# Edits to a minibinder against a Naegleria MORN repeat protein

The binder covers a patch of β-strands on a MORN repeat protein from Naegleria, where aromatic and aliphatic side chains lie among a few charged ones. It is a 72-residue minibinder, and one of its strands pairs with a target strand through backbone hydrogen bonds. All structures and binding outcomes described here are computational predictions, and none has been measured.

Target sequence: MSTANAKDKKTKPAGGKKEISDEERSGKCLFYFNDDITYDGEWILNEETMQKQKHGFGIYKDGTNTYEGNFENDIINGKGKMTWANGAQYEGDFVKGQMEGIGVYIWPNKTQKYEGTFVNNKMHGKGRYTSEDGKVWKGYFYDGKGENLERELM

Starting binder sequence: ERKILISKSRIEELAEEGKKKFKAYSEFKGKKKLVNALLRKRYDKEKGKYVYVVFAQDSNGQYELLPIEDID

Structure prediction before any mutation:
């Protein structure tokens, strides 16, 4: 099981009558990588490498960040929540390890947030930004920047 | 399923010595195998306190939490 999002493959030669039971193909377990890095969740056996991979729902902690959500073959993919060491949070869609789709990003101060579309880990497309004073601005974001945003009243 | 055969007294001994790495027998379907193991302290929500748990290394080098069978 990898501590990084990687797709490296390693072929394991077939051995005689080696049969892999359902219990050995998938499951749920707490994995320990070192004092700061753990994974508690669902896994699947990569039968080419004979290594277990994060797959399904789980909680990954790397000592500074926490991710709770879906994985696909060691890669963050699907719905999830990331909490960074500085207190920032993202909850929403992930595709191939990146914030992509619909989500909510909350800045460390817990008062600023962005709700809307993400592409390649950046605010992109339609969204709403809440500033520190609670004012809400809506419009379109490109490459992490809002342009010509409209103040949302009320 | 796989479990670690270790006495409660041995766990206490390891904890008092500050010894986090050790060898212990694991058991799977009646067969025993000596494995590398790690002793760690984790919060148990059902008990409301920290308890000692054991991770055992599998043939691929990955450490997994296994239930303990007290052999005392």
């Amino acid at each position: 099981m990898s501590t990084a999002n990687a797709k490296d493959k390693k072929t394991k030669p077939a051995g005689g009558k080696k049969e892999i039971s359902d219990e050995e193909r998938s499951g749920k377990c707490l994995f320990y990588f070192n004092d700061d890095i753990t994974y508690d969740g669902e896994w699947i056996l990569n039968e080419e490498t004979m290594q277990k991979q994060k797959h399904g729902f789980g909680i990954y902690k790397d000592g500074t960040n926490t991710y709770e959500g879906n994985f696909e073959n060691d890669i963050i993919n699907g719905k999830g929540k990331m909490t960074w060491a500085n207190g920032a949070q993202y909850e929403g869609d992930f595709v191939k390890g990146q914030m992509e789709g619909i989500g909510v990003y909350i800045w460390p101060n817990k008062t600023q947030k962005y709700e809307g579309t993400f592409v390649n880990n950046k605010m992109h497309g339609k969204g709403r930004y809440t500033s520190e004073d609670g004012k809400v601005w809506k419009g379109y974001f490109y490459d992490g920047k809002g342009e010509n945003l409209e103040r949302e009243l009320m | 399923e796989r479990k670690i055969l270790i006495s409660k007294s041995r766990i206490e001994e390891l904890a008092e010595e500050g010894k986090k790495k050790f060898k212990a027998y694991s058991e799977f379907k009646g067969k025993k195998k000596l494995v590398n193991a790690l002793l760690r302290k984790r919060y148990d929500k059902e008990k409301g306190k920290y308890v000692y748990v054991v991770f055992a290394q599998d043939s691929n080098g990955q450490y997994e939490l296994l239930p303990i069978e007290d052999i005392d």

Each step edits the parent sequence, meaning the best design so far, and is compared with it. Edited positions always belong to the binder.

Step 1. Changing R to Y at position 40, in the third strand, is computed to be unfavorable. In the parent sequence, R40 lies against target Y32 and forms a salt bridge with target D35. The variant cannot be placed reliably, but tyrosine has no positive charge to offer D35, which may explain the decline. The edit is dropped.

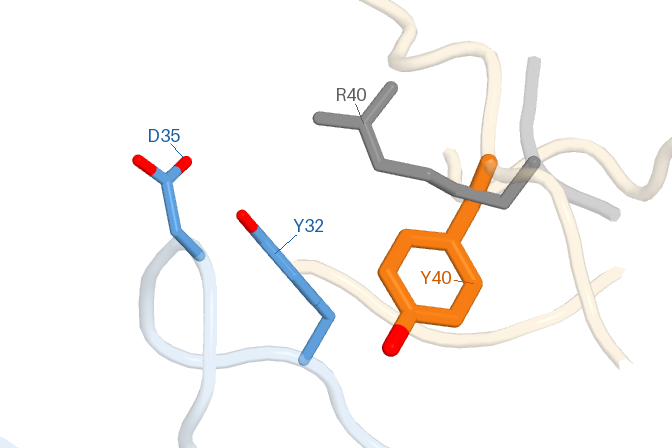
R to Y at position 40 near target Y32 and D35, with the old side chain in gray, the new one in orange and target residues in blue. These views use one predicted model apiece and draw its polar contacts as dashes; the discussion ignores those that don't recur across predictions.

Step 2. With Y to L at position 63, in the fifth strand, the design ranks far lower. Y63 pairs its backbone with that of target Y32 and also rests against that residue. No dependable binding geometry emerges for the variant. Leucine retains the backbone groups, so the loss probably reflects the missing aromatic side chain, and Y63 stays.

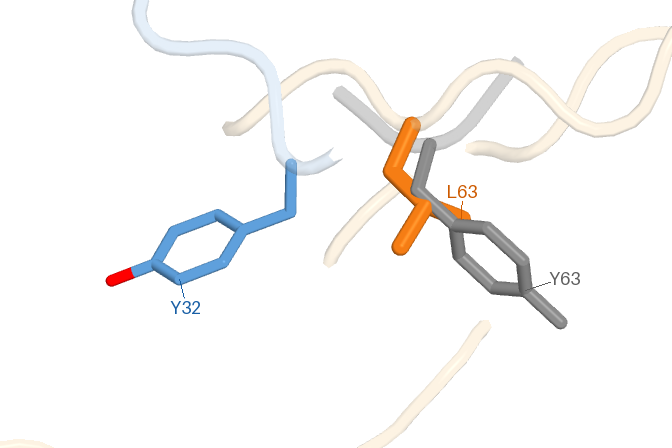
Y to L at position 63, beside target Y32.

Step 3. Combining Y to L at position 63 with L to M at position 65 is computed to be strongly unfavorable. L65, also in the fifth strand, meets target L30 through both backbone hydrogen bonding and side-chain packing. The modelled complex is again uncertain. Since the edit at 63 causes a large drop alone, methionine's own effect is unknown, beyond its failure to rescue the design. Neither edit is kept.

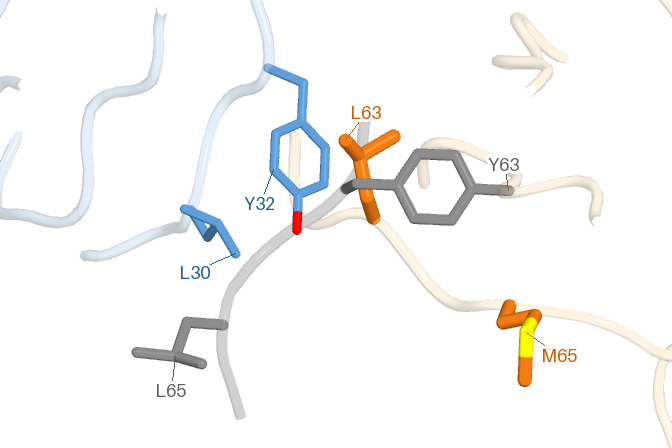
Y to L at position 63 and L to M at position 65, with target L30 and Y32.

Step 4. The single edit L to K at position 65 ranks far lower and is discarded. It replaces the nonpolar partner of target L30 with a flexible, charged side chain. The variant has no trustworthy placement, but the cost of bringing a charge into a hydrophobic contact is a plausible cause.

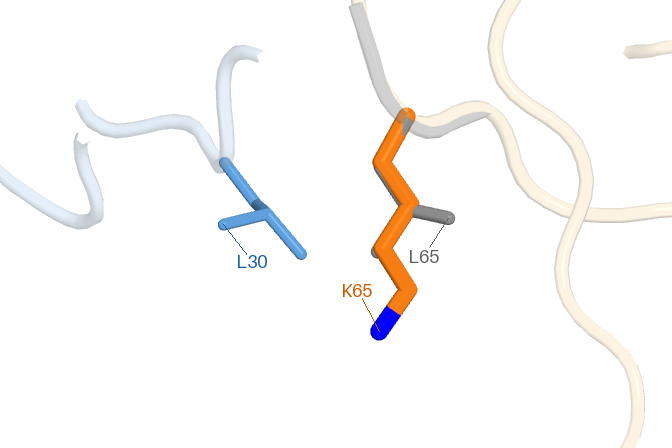
L to K at position 65 near target L30, with the variant overlaid on the earlier design's pose.

Step 5. Together, R to A at position 40 and N to E at position 60 rank lower. Alanine cannot reproduce the salt bridge from R40 to target D35. N60, in a loop, hydrogen bonds to the backbone of target M50 and touches target Q51, and glutamate lacks its side-chain hydrogen bond donor. Either edit could be responsible, and the variant's orientation is too uncertain to tell. Both are dropped.

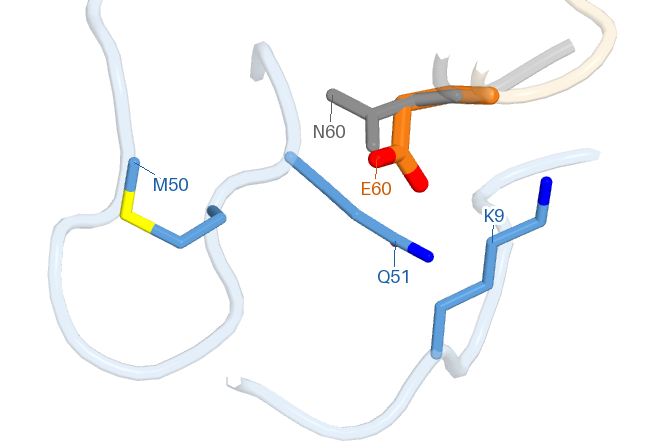
N to E at position 60, with target K9, M50 and Q51.

Step 6. The pairing of K to S at position 21 with E to S at position 64 is computed to be strongly unfavorable. K21, in the second strand, has no persistent target contact. E64, in the fifth, lies against target C29 and F31 and forms a salt bridge with target K52. Serine is probably too short to serve there, although the prediction yields no reliable complex and an effect of position 21 on the fold cannot be excluded. The parent sequence stands.

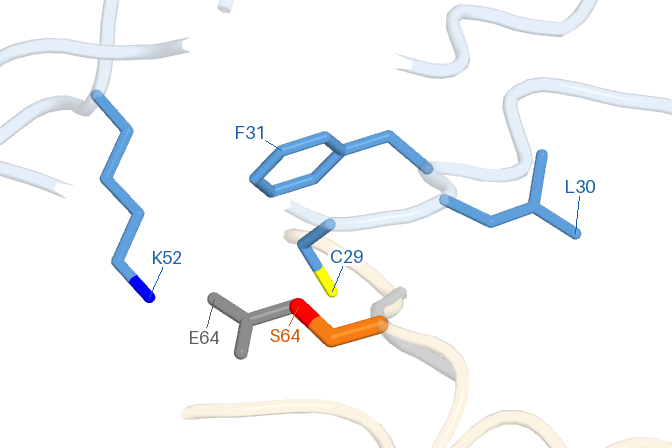
E to S at position 64 near target C29, L30, F31 and K52, with the variant superimposed on the earlier design's pose.

Step 7. A variant carrying F to L at position 55 and Q to R at position 62 ranks lower and is not kept. F55, in the fourth strand, spans target L30 and Y32, while Q62, in the fifth, touches target M1. Leucine may cover less of that surface, and arginine may be repelled by nearby target K52. With paired edits and an unresolved binding geometry, both explanations remain tentative.

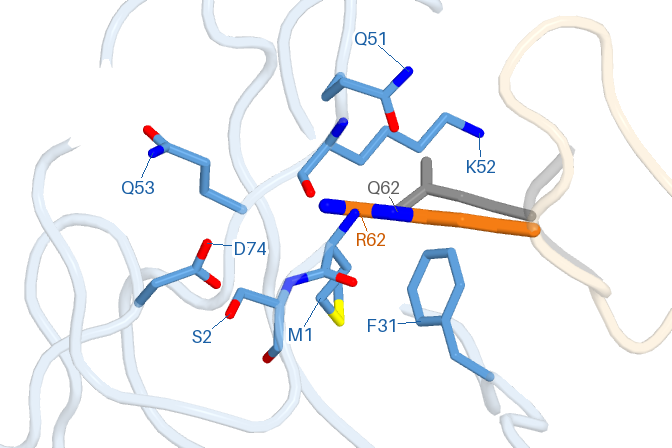
Q to R at position 62, overlaid on the earlier design's pose, with target residues including M1, F31, Q51 and K52.

Step 8. Changing R to K at position 40 along with E to K at position 46 is computed to be favorable. K40 preserves the salt bridge to target D35 and the packing against target Y32, and adds a hydrogen bond to Y32. Loop position 46 makes no lasting target contact before or after. Elsewhere, binder Q62 gains contact with target F31, and binder N60 loses contact with target Q51. The new hydrogen bond is a plausible contributor, but neither edit is tested alone. Both enter the parent sequence.

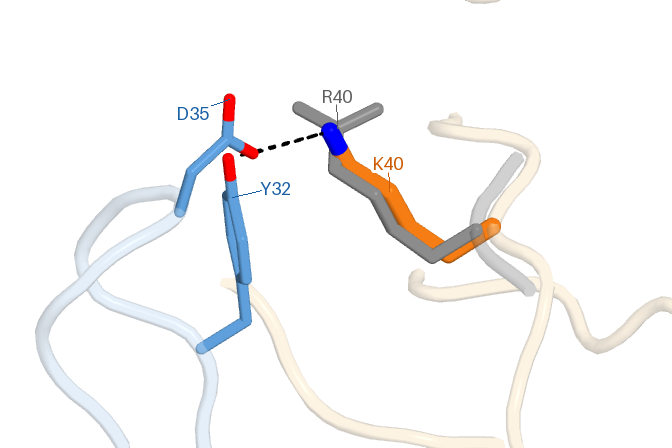
R to K at position 40, with target Y32 and D35.

Step 9. With E to M at position 64, the design ranks higher. In the parent sequence, E64 touches target F31 and forms a salt bridge with target K52. Methionine instead nestles against target C29, F31, W43 and K52, suggesting that this largely nonpolar site suits a long hydrophobic side chain. K52 finds a new salt-bridge partner in binder D58, which may offset the lost one. Binder N60 also gains packing with target M50 and a backbone hydrogen bond to target Q51, while binder Q62 leaves F31. M64 is carried forward.

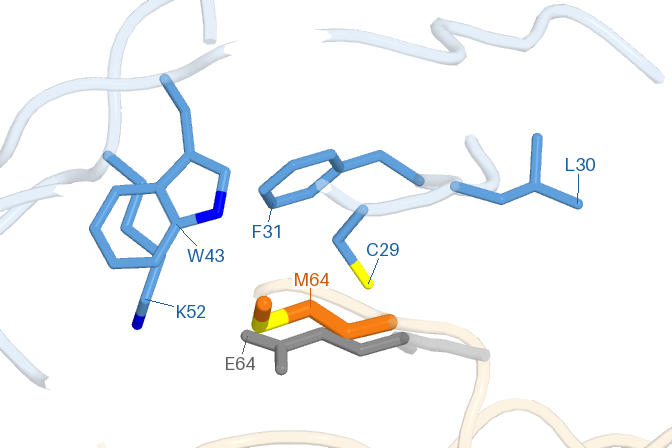
E to M at position 64, among target C29, L30, F31, W43 and K52.

Step 10. The edit K to L at position 47 is computed to be roughly neutral. Neither side chain at this loop position engages the target consistently, so the added hydrophobicity has no evident partner. The parent sequence keeps K47.

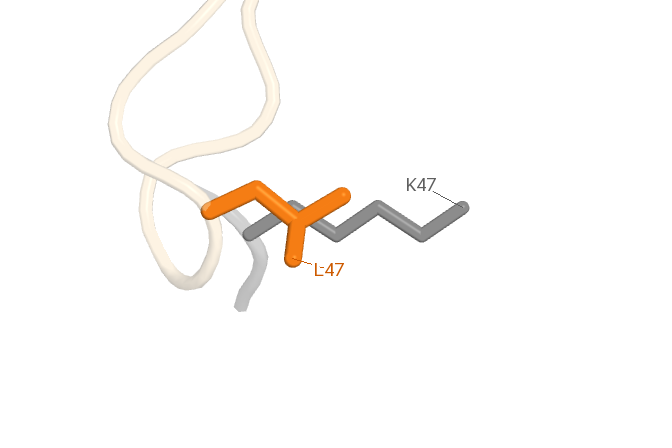
K to L at position 47, with no target residue close enough to draw.

Step 11. Changing Q to L at position 62 ranks higher. In the current parent sequence, Q62 lies against target Q51 and K52 and hydrogen bonds to the K52 backbone. Leucine gives up that bond and contacts target F31 and K52, while binder N60 loses the contacts it gained in step 9. Nonpolar packing against the F31 ring, and probably the aliphatic stem of K52, appears to outweigh these losses. L62 joins the parent sequence.

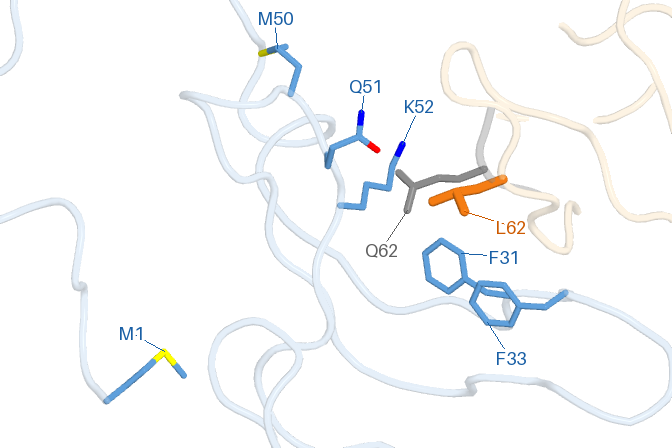
Q to L at position 62, with target M1, F31, F33, M50, Q51 and K52.

Step 12. After S to K at position 9, the ranking is about the same. This position in the first helix has no regular contact with the target as either serine or lysine, consistent with the lack of effect. The edit is not adopted.

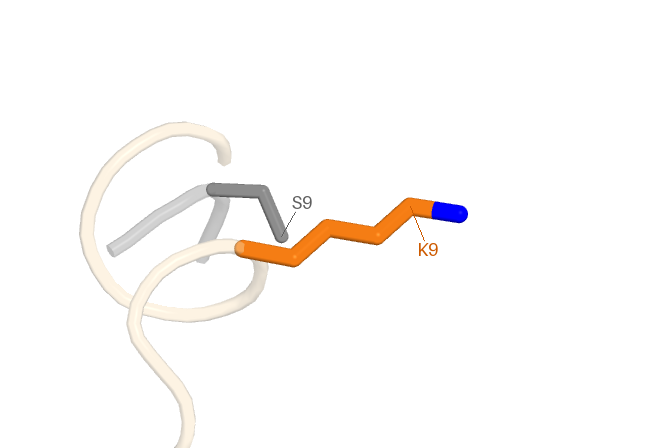
S to K at position 9, with no target residue near enough to show.

Step 13. The edit L to N at position 62 is computed to be unfavorable. Leucine reaches both target F31 and K52, whereas asparagine retains only the F31 contact. The side chains are similar in size, so the result supports a preference for nonpolar character here. L62 stays.

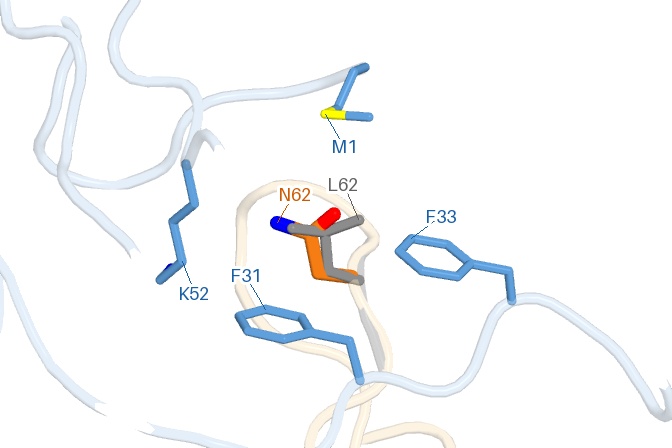
L to N at position 62, with target M1, F31, F33 and K52.

Step 14. Applying S to K at position 9 together with K to L at position 47 leaves the ranking essentially unchanged, as each edit does separately. Both positions remain outside the interface. A salt bridge appears between binder R2 and target E24, but brings no evident benefit, and the parent sequence is retained.

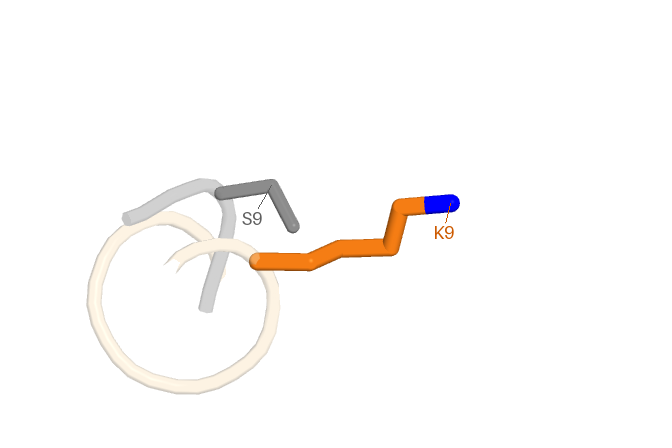
S to K at position 9 in the combined variant, with no target residue within drawing range.

Step 15. With L to W at position 65, the design ranks far lower, and the edit is dropped. Tryptophan keeps both the backbone pairing and the packing with target L30, so the contacts do not explain the decline. Its bulky ring may fit poorly. Taken with the lysine result, this suggests that the position needs leucine's compact shape as well as its nonpolar character.

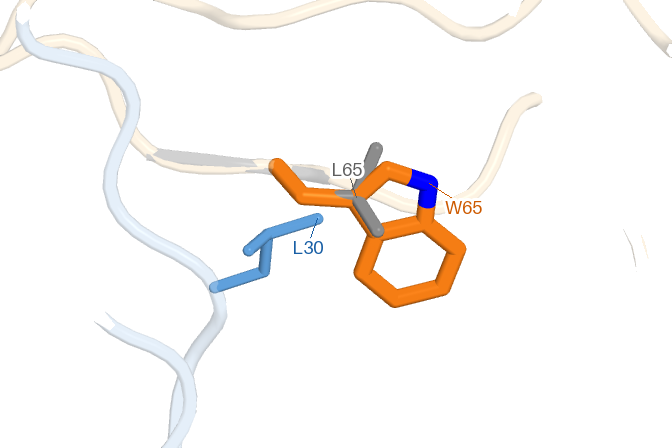
L to W at position 65, beside target L30.

Step 16. Changing E to D at position 1 is computed to be about neutral. This terminal residue sits near the negatively charged target E23, and the shorter aspartate leaves the like charges close together. E1 remains in the parent sequence.

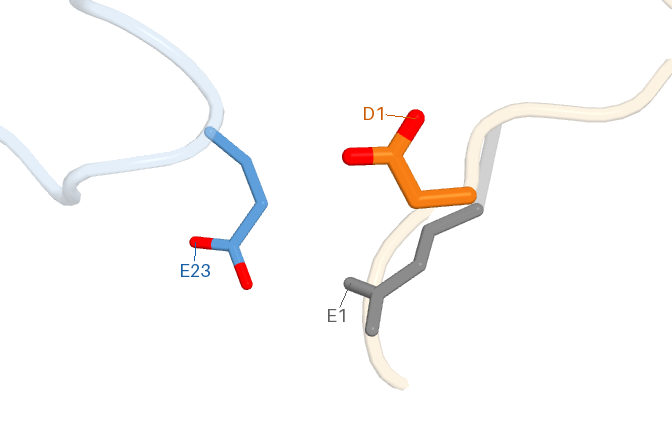
E to D at position 1, near target E23.

Step 17. The edit M to A at position 64 ranks lower. In the current parent sequence, methionine contacts target C29, F31 and K52, but alanine reaches only F31. The site thus appears to reward a side chain long enough to fill it, in keeping with the serine-containing variant of step 6. M64 is retained.

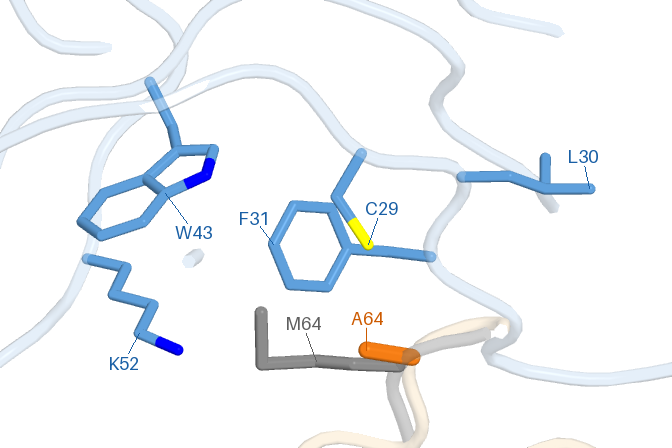
M to A at position 64, with target C29, L30, F31, W43 and K52.

Step 18. Making K to L at position 29 together with N to D at position 36 is computed to be unfavorable. K29, in a loop, only grazes target S21 and E23, and leucine has no sustained contact. Position 36, in the third strand, has none before or after. The edits make the binder more negative, which could matter near acidic E23, but the contacts explain little and the two effects cannot be separated. Neither is kept.

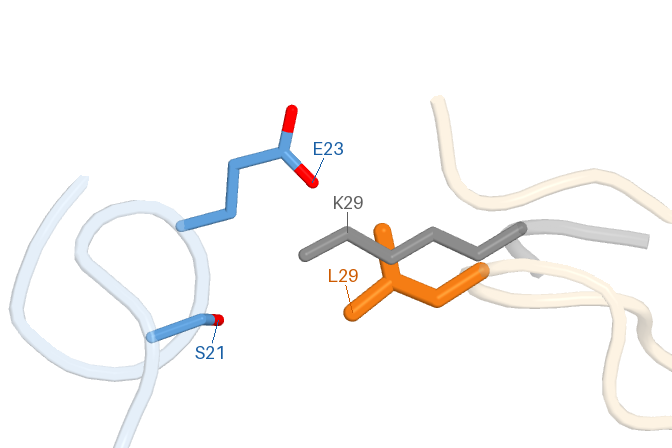
K to L at position 29, with target S21 and E23.

The best design overall comes from step 11. It carries R to K at position 40, E to K at position 46, Q to L at position 62 and E to M at position 64. It ranks far higher than the starting design, and its interface is predicted with confidence.

Final binder sequence: ERKILISKSRIEELAEEGKKKFKAYSEFKGKKKLVNALLKKRYDKKKGKYVYVVFAQDSNGLYMLLPIEDID

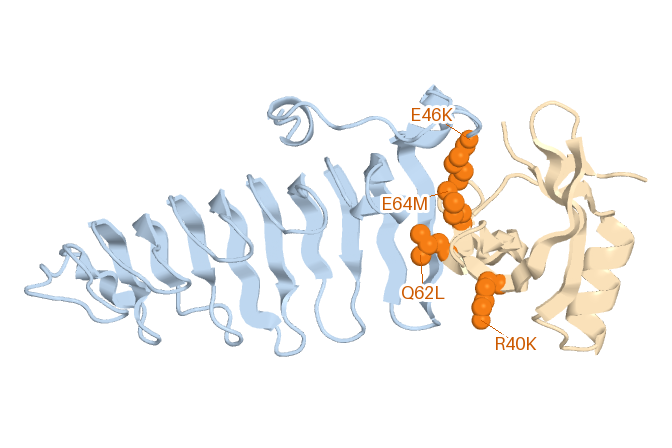
The whole final complex, with the target in pale blue, the binder in pale orange and the side chains that differ from the start as orange spheres.

For this target, the predictions favor an interface centered on binder positions 62 to 65, with the backbones of Y63 and L65 paired to target Y32 and L30. Position 63 favors tyrosine over leucine, and position 65 favors leucine over a charged or very bulky residue. The alternating positions favor nonpolar side chains, with L62 against target F31 and K52, and the long M64 against target C29, F31 and K52.

Around this strand, the predictions favor a positive charge at position 40, where lysine engages target D35 and Y32. Binder L38, R42 and F55 add packing over target L30 and Y32, D58 pairs with target K52, and N60 hydrogen bonds to the target M50 backbone, although none of these is tested individually. The modelled results argue against uncharged residues at 40, polar residues at 62 and short side chains at 64. The edits tried at positions 1, 9 and 47 make little predicted difference.